Side-chain preferences of a nanobody modelled against a Cellvibrio DUF4488 protein

The target was a DUF4488 domain-containing protein from Cellvibrio, with the sequence: MKTIYAAVTSLLLVISSWAQAGELTGAWELEYAVYKNSTGEVVGEIKDKTTLSRKVLSDRHFTFITWDKSGKFTVAASGTYSLQGKDYKETVDATSEARLMGKTYEFNCEIKEGVWIHKGLEDGILIEEHWRKIN

The starting binder was a 121-residue nanobody: EVQLVESGGGVVQPGGSLRLSCAASGFTFSKRDMYWYRQAAGIERELIASINSDGSTMYVKSVKGRFTISRDNSENTMYLQMNSLRAEDTGLYYCATGPAIRLLLDELIHWGQGTLVTVSS

This is the structural model for those sequences.
């Protein structure tokens, strides 16, 4: 009986890792973003649909597409992702913007009331993005 | 004050070679990603190569195998070795730096003034 409980617990931990990645599966729309430099100044902000973006995740892959409020395309990227605890990482392997190719972006991941909150750091810029689940 | 100064452009025959330099100041060079762009007449600037702070590189298909990007952090200098030059490589070559933020493109890029490369017979 004790050995059976330990085996079940180990199996659940493995399943939890995959189930946690599956938690992000689906479609998300950008709701808000803010970008700050190292002194805390806001150097960019997305609100009121000034930039539109949709992000779609499968179990292991992400894709996003971004356009402006006039409908003009700006950027798209896809690649692979992983989630370990709250540590989300995505690596770009296909993109319309060559500067993104091969880069890994790391975020602390938190979901509150259907909003996926990314917090991370890229080249000295603090990133906070809010993505709302749409399905 | 970020400053980027390109040099090494010139006139070269097809099949020839040039080495471009980008002298950088006003920021911590060793911690910043660096880019080479080029602009042919009547076309928007295009990224052709990048080198990250960790030394990893990316090349667009049109230059891969012919161009080599490198950096010397002790000299605050980035280089572009251009081999097997073709007429379509003619253009103004820009050094650039800035964060690659997926949803906030180009607002934080700093540019040099460019150096002209002419490939002609």
């Amino acid at each position: 009986m004790k050995t059976i409980y330990a085996a079940v617990t180990s199996l659940l931990l493995v399943i939890s890792s995959w189930a946690q990645a599956g938690e992000l599966t689906g479609a998300w729309e950008l709701e808000y973003a803010v970008y700050k430099n190292s002194t805390g100044e806001v150097v960019g902000e997305i609100k009121d649909k000034t930039t539109l973006s949709r992000k779609v995740l499968s179990d292991r892959h992400f894709t996003f597409i971004t356009w402006d409020k006039s409908g003009k395309f700006t950027v798209a990227a896809s690649g692979t992702y992983s989630l370990q605890g709250k540590d989300y990482k995505e690596t770009v392997d296909a993109t319309s913007e060559a500067r993104l190719m091969g880069k890994t972006y790391e975020f602390n991941c938190e979901i509150k009331e259907g909003v996926w909150i990314h917090k991370g750091l890229e080249d000295g810029i603090l990133i906070e993005e809010h993505w709302r689940k749409i399905n | 004050e970020v400053q980027l100064v390109e040099s090494g452009g010139g006139v070269v025959q097809p099949g020839g070679s040039l080495r471009l330099s980008c002298a950088a100041s006003g920021f911590t060079f060793s911690k910043r990603d660096m880019y080479w762009y080029r602009q042919a007449a009547g076309i928007e600037r295009e990224l052709i190569a990048s080198i990250n702070s960790d030394g990893s590189t990316m090349y667009v298909k049109s230059v891969k195998g012919r161009f080599t990007i490198s950096r010397d952090n002790s000299e605050n200098t980035m280089y572009l070795q251009m081999n097997s030059l073709r007429a379509e490589d003619t253009g103004l070559y820009y050094c650039a730096t800035g964060p690659a933020i997926r949803l906030l493109l180009d607002e934080l890029i700093h540019w040099g003034q460019g150096t002209l490369v002419t490939v002609s017979s």

The site comprised target strands bearing Leu30, Tyr35, Phe64, Tyr105, Ile125 and Trp131, together with the helical residues Ala98 to Leu100. The binder's CDR3 lay against the strands, while residues from its framework and all three CDRs met the helix. Numbering is sequential along each chain and follows no antibody scheme. All structures and outcomes described here were computed, and none was measured. Each round modified the running best, initially the starting design.

Round 1. Set against the running best, asparagine 52 to serine was predicted to bind equivalently. This CDR2 asparagine had only grazed target Lys103, and serine made no lasting contact, so there was apparently little to lose. The substitution was not retained.

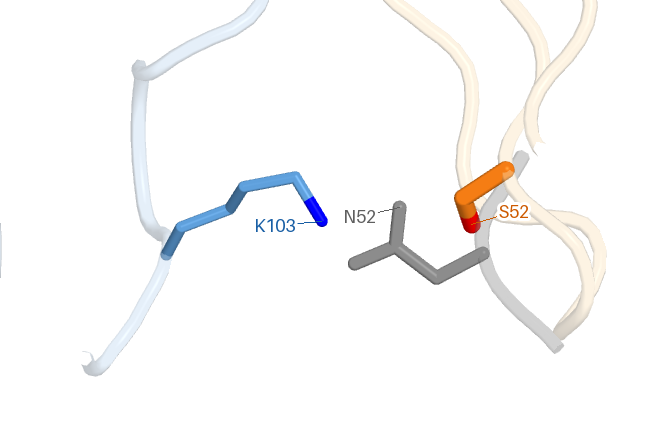
Asparagine 52 to serine near target Lys103, with the old side chain gray, the new one orange and target residues blue. Here and below, any dashes link polar atoms that lie close in one sampled model; only those that persist from model to model count as bonds in the text.

Round 2. Introduced together, tyrosine 35 to alanine, proline 99 to isoleucine and leucine 103 to serine greatly loosened predicted binding. Binder Tyr35, in CDR1, had rested on target Arg99. In CDR3, Pro99 had met target Asp123 and Ile125, and Leu103 a pocket including target Leu30, Phe64 and Trp131. The variant could not be placed reliably, so lost hydrophobic packing was only a plausible cause.

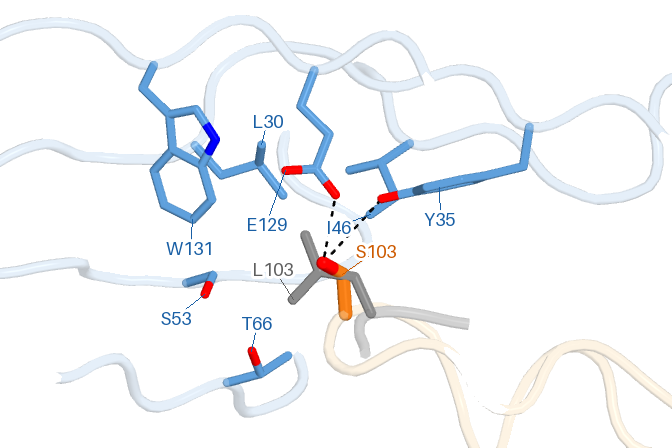
Leucine 103 to serine among target Leu30, Thr66, Glu129 and Trp131.

Round 3. With the running best as the baseline, leucine 104 to methionine left predicted affinity about level. The flexible CDR3 methionine kept target Tyr35 and reached target Gly44 and Ile46, while binder Leu103 left target Phe64. The wider reach brought no evident benefit, and leucine stayed.

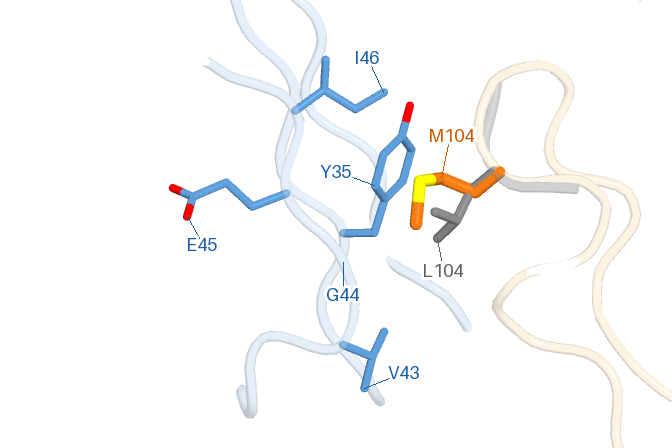
Leucine 104 to methionine beside target Tyr35, Gly44 and Ile46.

Round 4. The binder with arginine 32 to lysine, proline 99 to arginine and arginine 102 to threonine was expected to bind far less avidly. Its Lys32, in CDR1, and Arg99 formed salt bridges with target Asp123 and Glu122, respectively. In CDR3, Thr102 kept target Phe64 and Leu100 but lost arginine's packing on target Tyr105 and Phe107 and its bridges to Glu90 and Glu129. The short side chain may have underfilled this pocket, although its effect was not isolated.

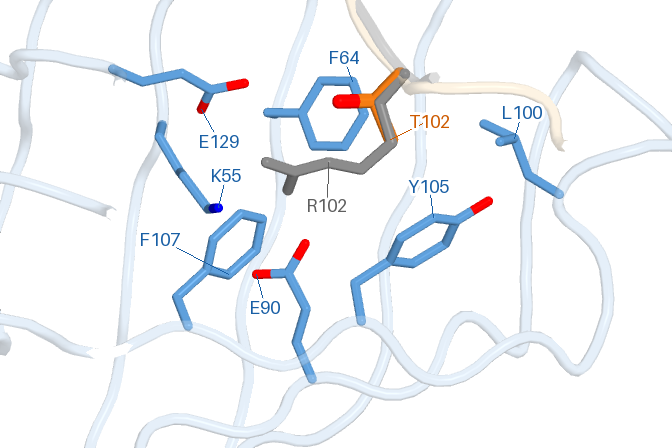
Arginine 102 to threonine among target Phe64, Glu90, Tyr105 and Glu129.

Round 5. The aspartate 106 to serine variant showed computed binding on par with the running best and was not kept. This CDR3 position exchanged its salt bridge with target Arg99 for a glancing contact, suggesting that the bridge contributed little overall.

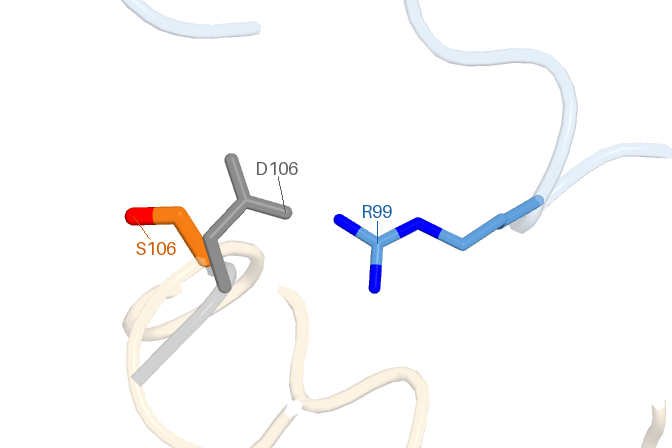
Aspartate 106 to serine beside target Arg99.

Round 6. Once leucine 108 to phenylalanine was in the sequence, predicted affinity was essentially unchanged. The CDR3 ring kept target Val43 and traded target Ile125 for Tyr35. One hydrophobic contact seemed to compensate for another, and leucine remained.

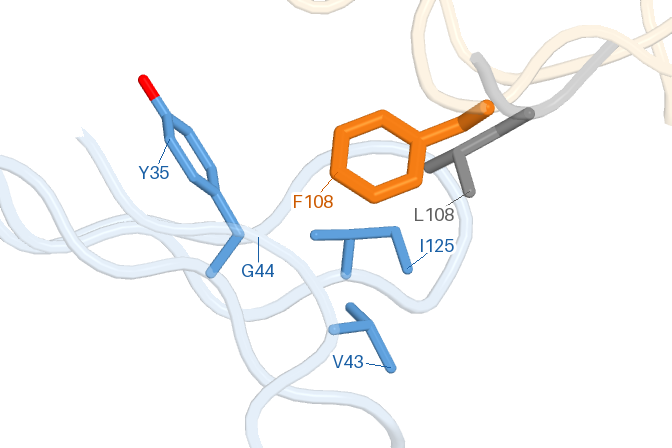
Leucine 108 to phenylalanine near target Tyr35, Val43 and Ile125.

Round 7. Compared with the running best, methionine 58 to valine, leucine 104 to tryptophan and leucine 105 to tyrosine were together predicted to be equivalent. In CDR2, Met58 had covered target Ala98 and Met101, whereas valine only brushed Ala98. The CDR3 aromatics found no stable partners, where the leucines had met target Tyr35 and Val75. New backbone hydrogen bonds from binder Ala100 and Arg102 to target Asp123 and Glu122 may have compensated. The starting design stood.

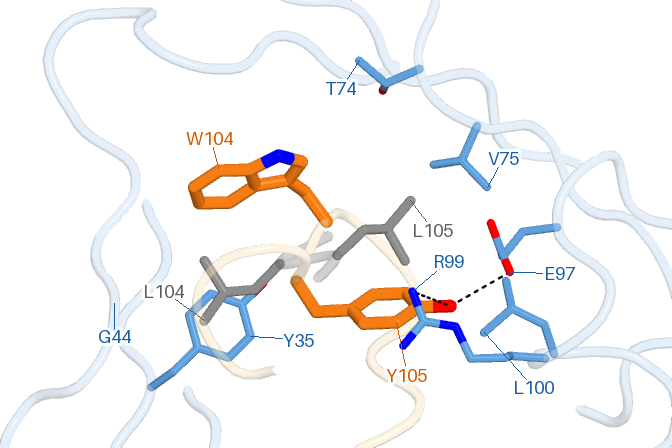
Leucine 104 to tryptophan and leucine 105 to tyrosine near target Tyr35 and Val75.

Round 8. Engineered into the running best, methionine 58 to valine, arginine 102 to methionine and isoleucine 109 to tyrosine tightened predicted binding. Binder Met102 gave up arginine's salt bridges but kept target Phe64, Leu100 and Tyr105, perhaps benefiting from filling the pocket without a positive charge near target Lys55. Binder Val58 rested on target Ala98, and Tyr109, in CDR3, hydrogen-bonded to target Arg99, which lost its bridge to binder Asp106. No substitution could be credited alone, and all three were carried forward.

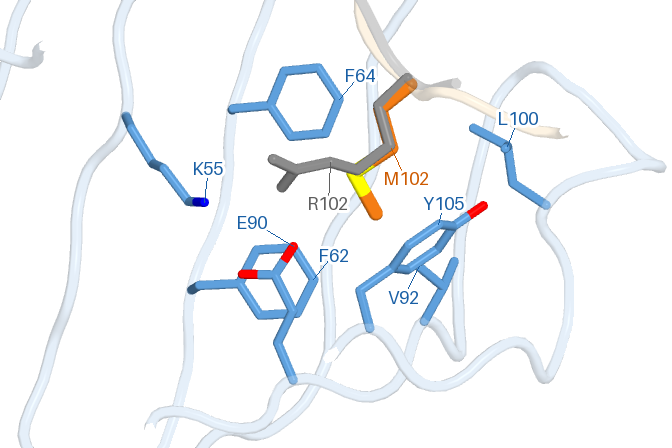
Arginine 102 to methionine among target Lys55, Phe64, Leu100 and Tyr105.

Round 9. Relative to the new running best, arginine 32 to glutamate, leucine 104 to glycine and leucine 105 to isoleucine sharply lowered predicted affinity. Binder Arg32 had by then paired with target Asp123, while the leucines lay against target Tyr35, Val75, Glu97 and Arg99. Charge repulsion and a more flexible loop were possible causes, but no dependable pose emerged to test them.

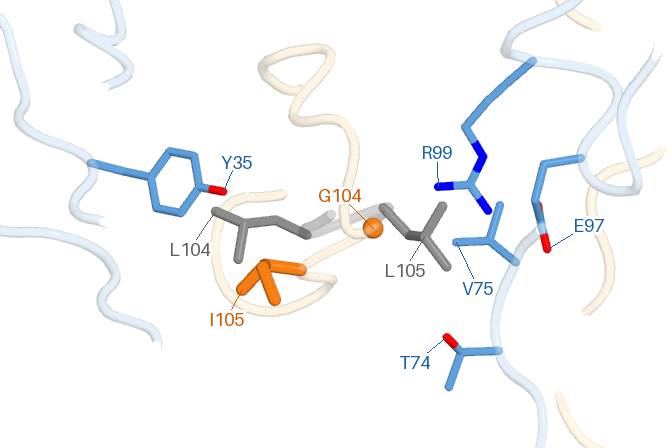
Leucine 104 to glycine and leucine 105 to isoleucine, overlaid on the earlier pose near target Tyr35 and Val75.

Round 10. The binder with lysine 31 to asparagine, aspartate 33 to lysine and leucine 103 to tryptophan was expected to bind much less avidly. In CDR1, position 31 stayed marginal, while Lys33 replaced a salt bridge to target Lys103 with a hydrogen bond to the target Arg99 backbone. Binder Trp103 contacted more of its pocket and hydrogen-bonded to target Tyr35, yet binder Val58, Leu105 and Tyr109 lost contacts. The bulk or the reversed charge may have shifted the interface.

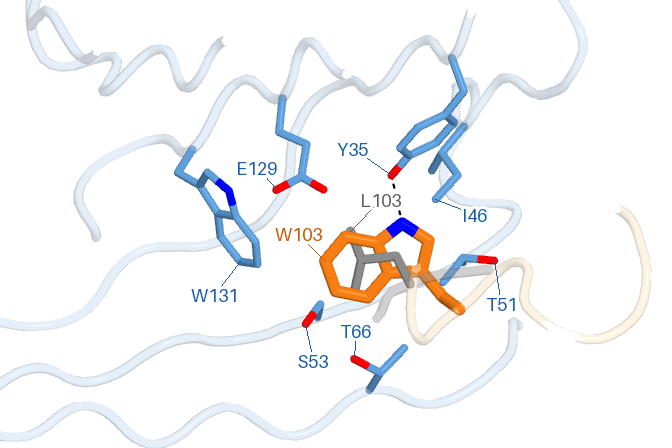
Leucine 103 to tryptophan among target Tyr35, Ile46, Thr66 and Trp131.

Round 11. The alanine 100 to lysine variant showed stronger computed binding than the running best. This CDR3 lysine preserved alanine's packing on target Lys103 and its backbone hydrogen bond to target Tyr105, and added a hydrogen bond to the target Arg99 backbone. That bond, accessible to a long donor side chain, probably outweighed the lost bridge between binder Asp33 and target Lys103. The substitution was carried forward.

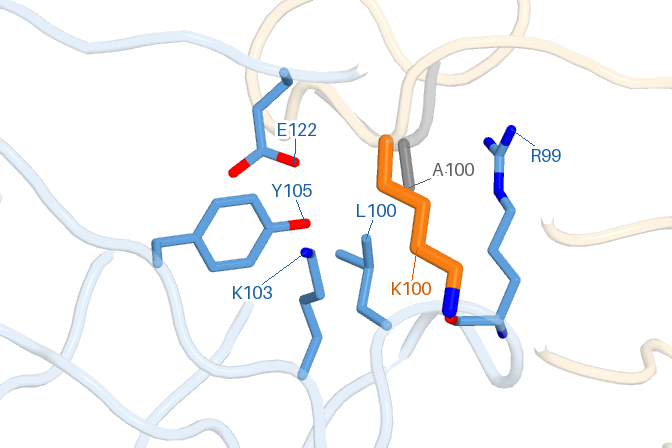
Alanine 100 to lysine beside target Arg99, Lys103 and Tyr105.

Round 12. Once valine 58 to arginine was introduced, predicted affinity was lower. Arginine lay against target Met101 instead of Ala98, and binder Lys100 and Tyr109 lost their hydrogen bonds to target Arg99. A long cationic side chain here apparently disturbed the fit around the helix.

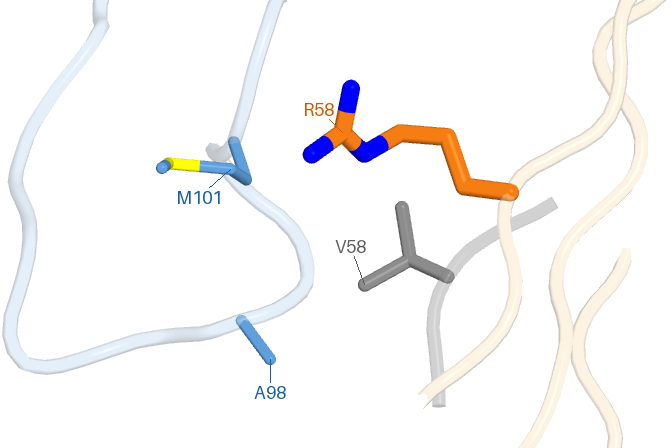
Valine 58 to arginine near target Ala98 and Met101.

Round 13. Against the running best, serine 50 to tryptophan, glycine 98 to tyrosine and lysine 100 to asparagine were predicted to bind worse. The new rings, in CDR2 and CDR3, pressed on target Arg99 from formerly marginal positions, while binder Asn100 redirected its hydrogen bonds to target Thr104, Glu122 and Asp123. Binder Tyr37 lost its bond to target Arg99, and binder Leu47 and Val58 left target Ala98, possibly through crowding.

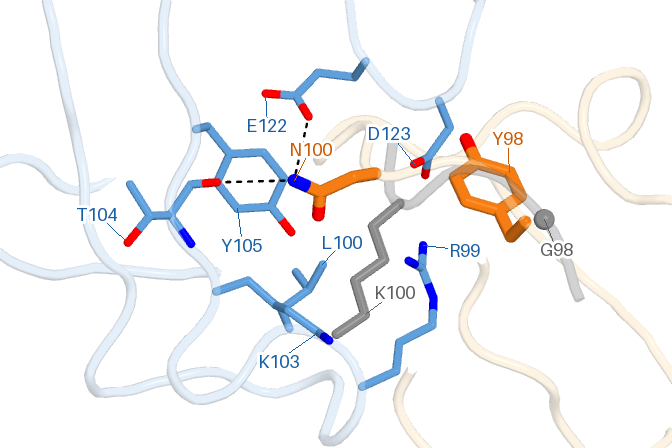
Lysine 100 to asparagine and glycine 98 to tyrosine near target Arg99, Thr104 and Glu122.

Round 14. Built into the running best, arginine 32 to serine, serine 50 to tyrosine and valine 58 to leucine greatly loosened modelled binding. Binder Ser32 lacked arginine's faint contact with target Asp123, Leu58 kept target Ala98, and Tyr50 engaged target Arg99 and the Ala98 backbone. However, binder Leu47 left target Ala98 and binder Lys100 lost its bond to target Arg99, again suggesting that added bulk displaced useful contacts.

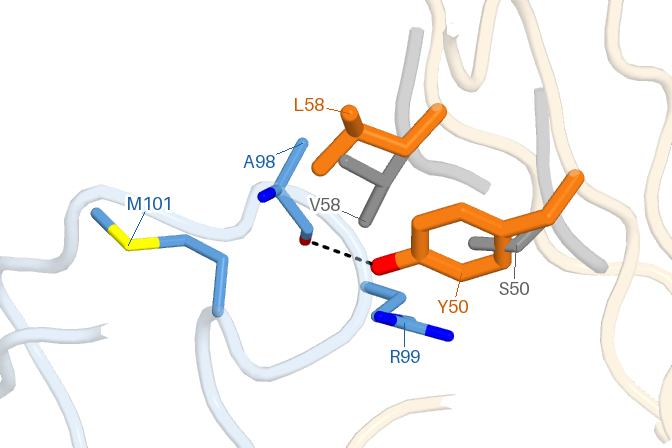
Serine 50 to tyrosine and valine 58 to leucine beside target Ala98, Arg99 and Met101.

Round 15. From the same baseline, valine 58 to lysine, leucine 103 to methionine and leucine 105 to threonine steeply lowered predicted affinity. Binder Lys58 only skimmed target Ala98 and Met101. Binder Met103 exchanged target Leu30, Ile46 and Glu129 for Phe64 and Thr66. Although binder Thr105 kept target Val75 and made a backbone hydrogen bond to target Arg99, binder Tyr37 and Lys100 lost their bonds to that residue. The penalty may have been shared.

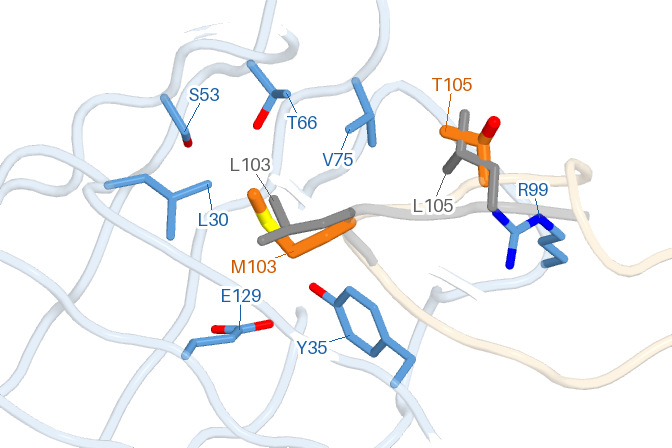
Leucine 103 to methionine and leucine 105 to threonine near target Leu30, Thr66, Val75 and Arg99.

Round 16. The binder with aspartate 106 to glycine, leucine 108 to isoleucine and tyrosine 109 to aspartate was expected to bind far less avidly. Its Asp106 had brushed target Arg99, Tyr109 had hydrogen-bonded to it, and Leu108 had covered target Val43 and Ile125. Without a trustworthy pose, the contacts could not establish a cause.

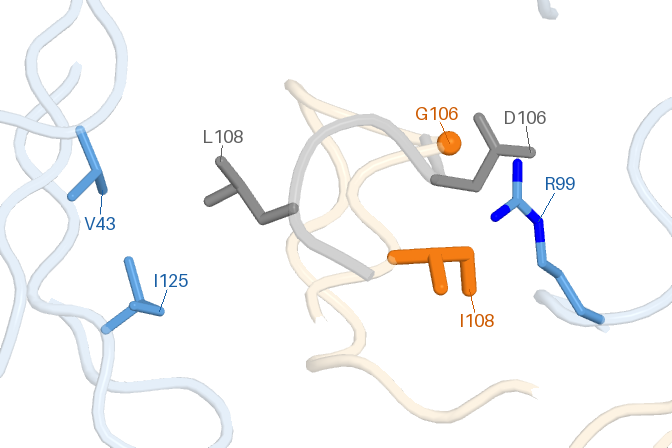
Leucine 108 to isoleucine and aspartate 106 to glycine, overlaid on the earlier pose near target Val43, Arg99 and Ile125.

Round 17. The variant combining valine 58 to threonine, lysine 100 to isoleucine and leucine 104 to glutamine showed weaker computed binding. Binder Thr58 lost target Ala98, while Gln104 still met target Tyr35. Binder Ile100 contacted target Arg99, Leu100 and Lys103, but its side chain could not donate lysine's hydrogen bond. The added packing apparently failed to offset these losses.

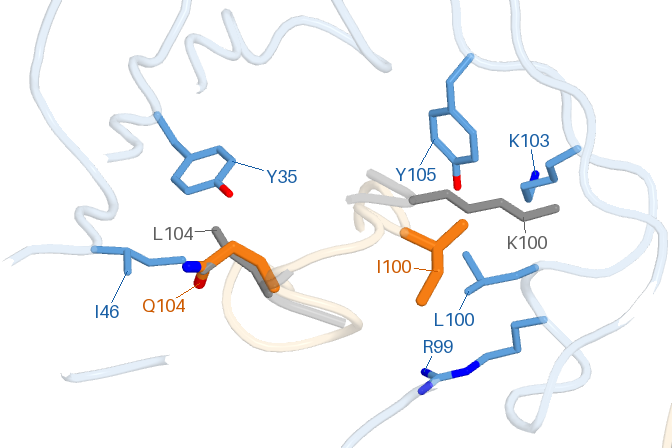
Lysine 100 to isoleucine and leucine 104 to glutamine near target Tyr35, Arg99 and Lys103.

The best design overall came from round 11 and carried Val58, Lys100, Met102 and Tyr109: EVQLVESGGGVVQPGGSLRLSCAASGFTFSKRDMYWYRQAAGIERELIASINSDGSTVYVKSVKGRFTISRDNSENTMYLQMNSLRAEDTGLYYCATGPKIMLLLDELYHWGQGTLVTVSS

It was predicted to bind better than the starting design, with moderate confidence in the modelled interface.

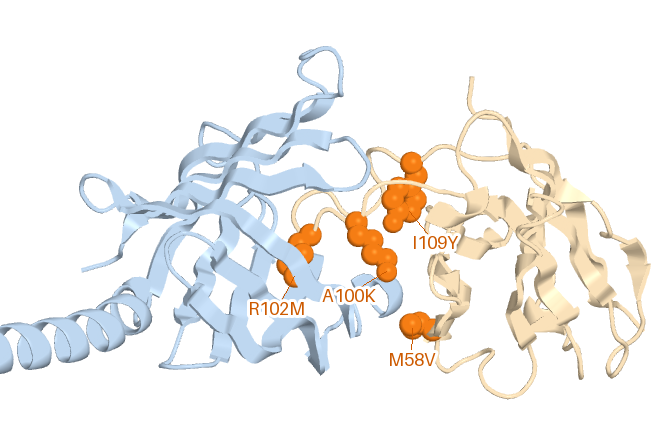
The final complex, with the target pale blue, the binder pale orange and side chains differing from the start as orange spheres.

Along the target's strands, the predictions favored a largely aliphatic CDR3. Binder position 102 suited a long, neutral side chain against target Phe64, Leu100 and Tyr105, although methionine was tested only in combination. Binder Leu103 fitted beside target Leu30, Ile46 and Trp131, and every combination replacing it fared far worse. Binder Pro99, Ile101, Leu104, Leu105 and Leu108 covered the hydrophobic surface of target Tyr35, Val43, Val75 and Ile125, with methionine tolerated at 104 and phenylalanine at 108.

At the helix, the predictions favored hydrogen bonds to target Arg99 from binder Tyr37, Tyr109 and Lys100, the last being the only substitution shown to help by itself. Packing from binder Tyr35, Leu47 and a compact, nonpolar residue at 58 completed this patch. They disfavored arginine at 58 and, on the less certain evidence of combined substitutions, aromatic bulk at 50, charge reversal at 32 or 33, and new glycines in CDR3. Added contacts generally brought no predicted gain when they displaced the hydrogen bonds around target Arg99.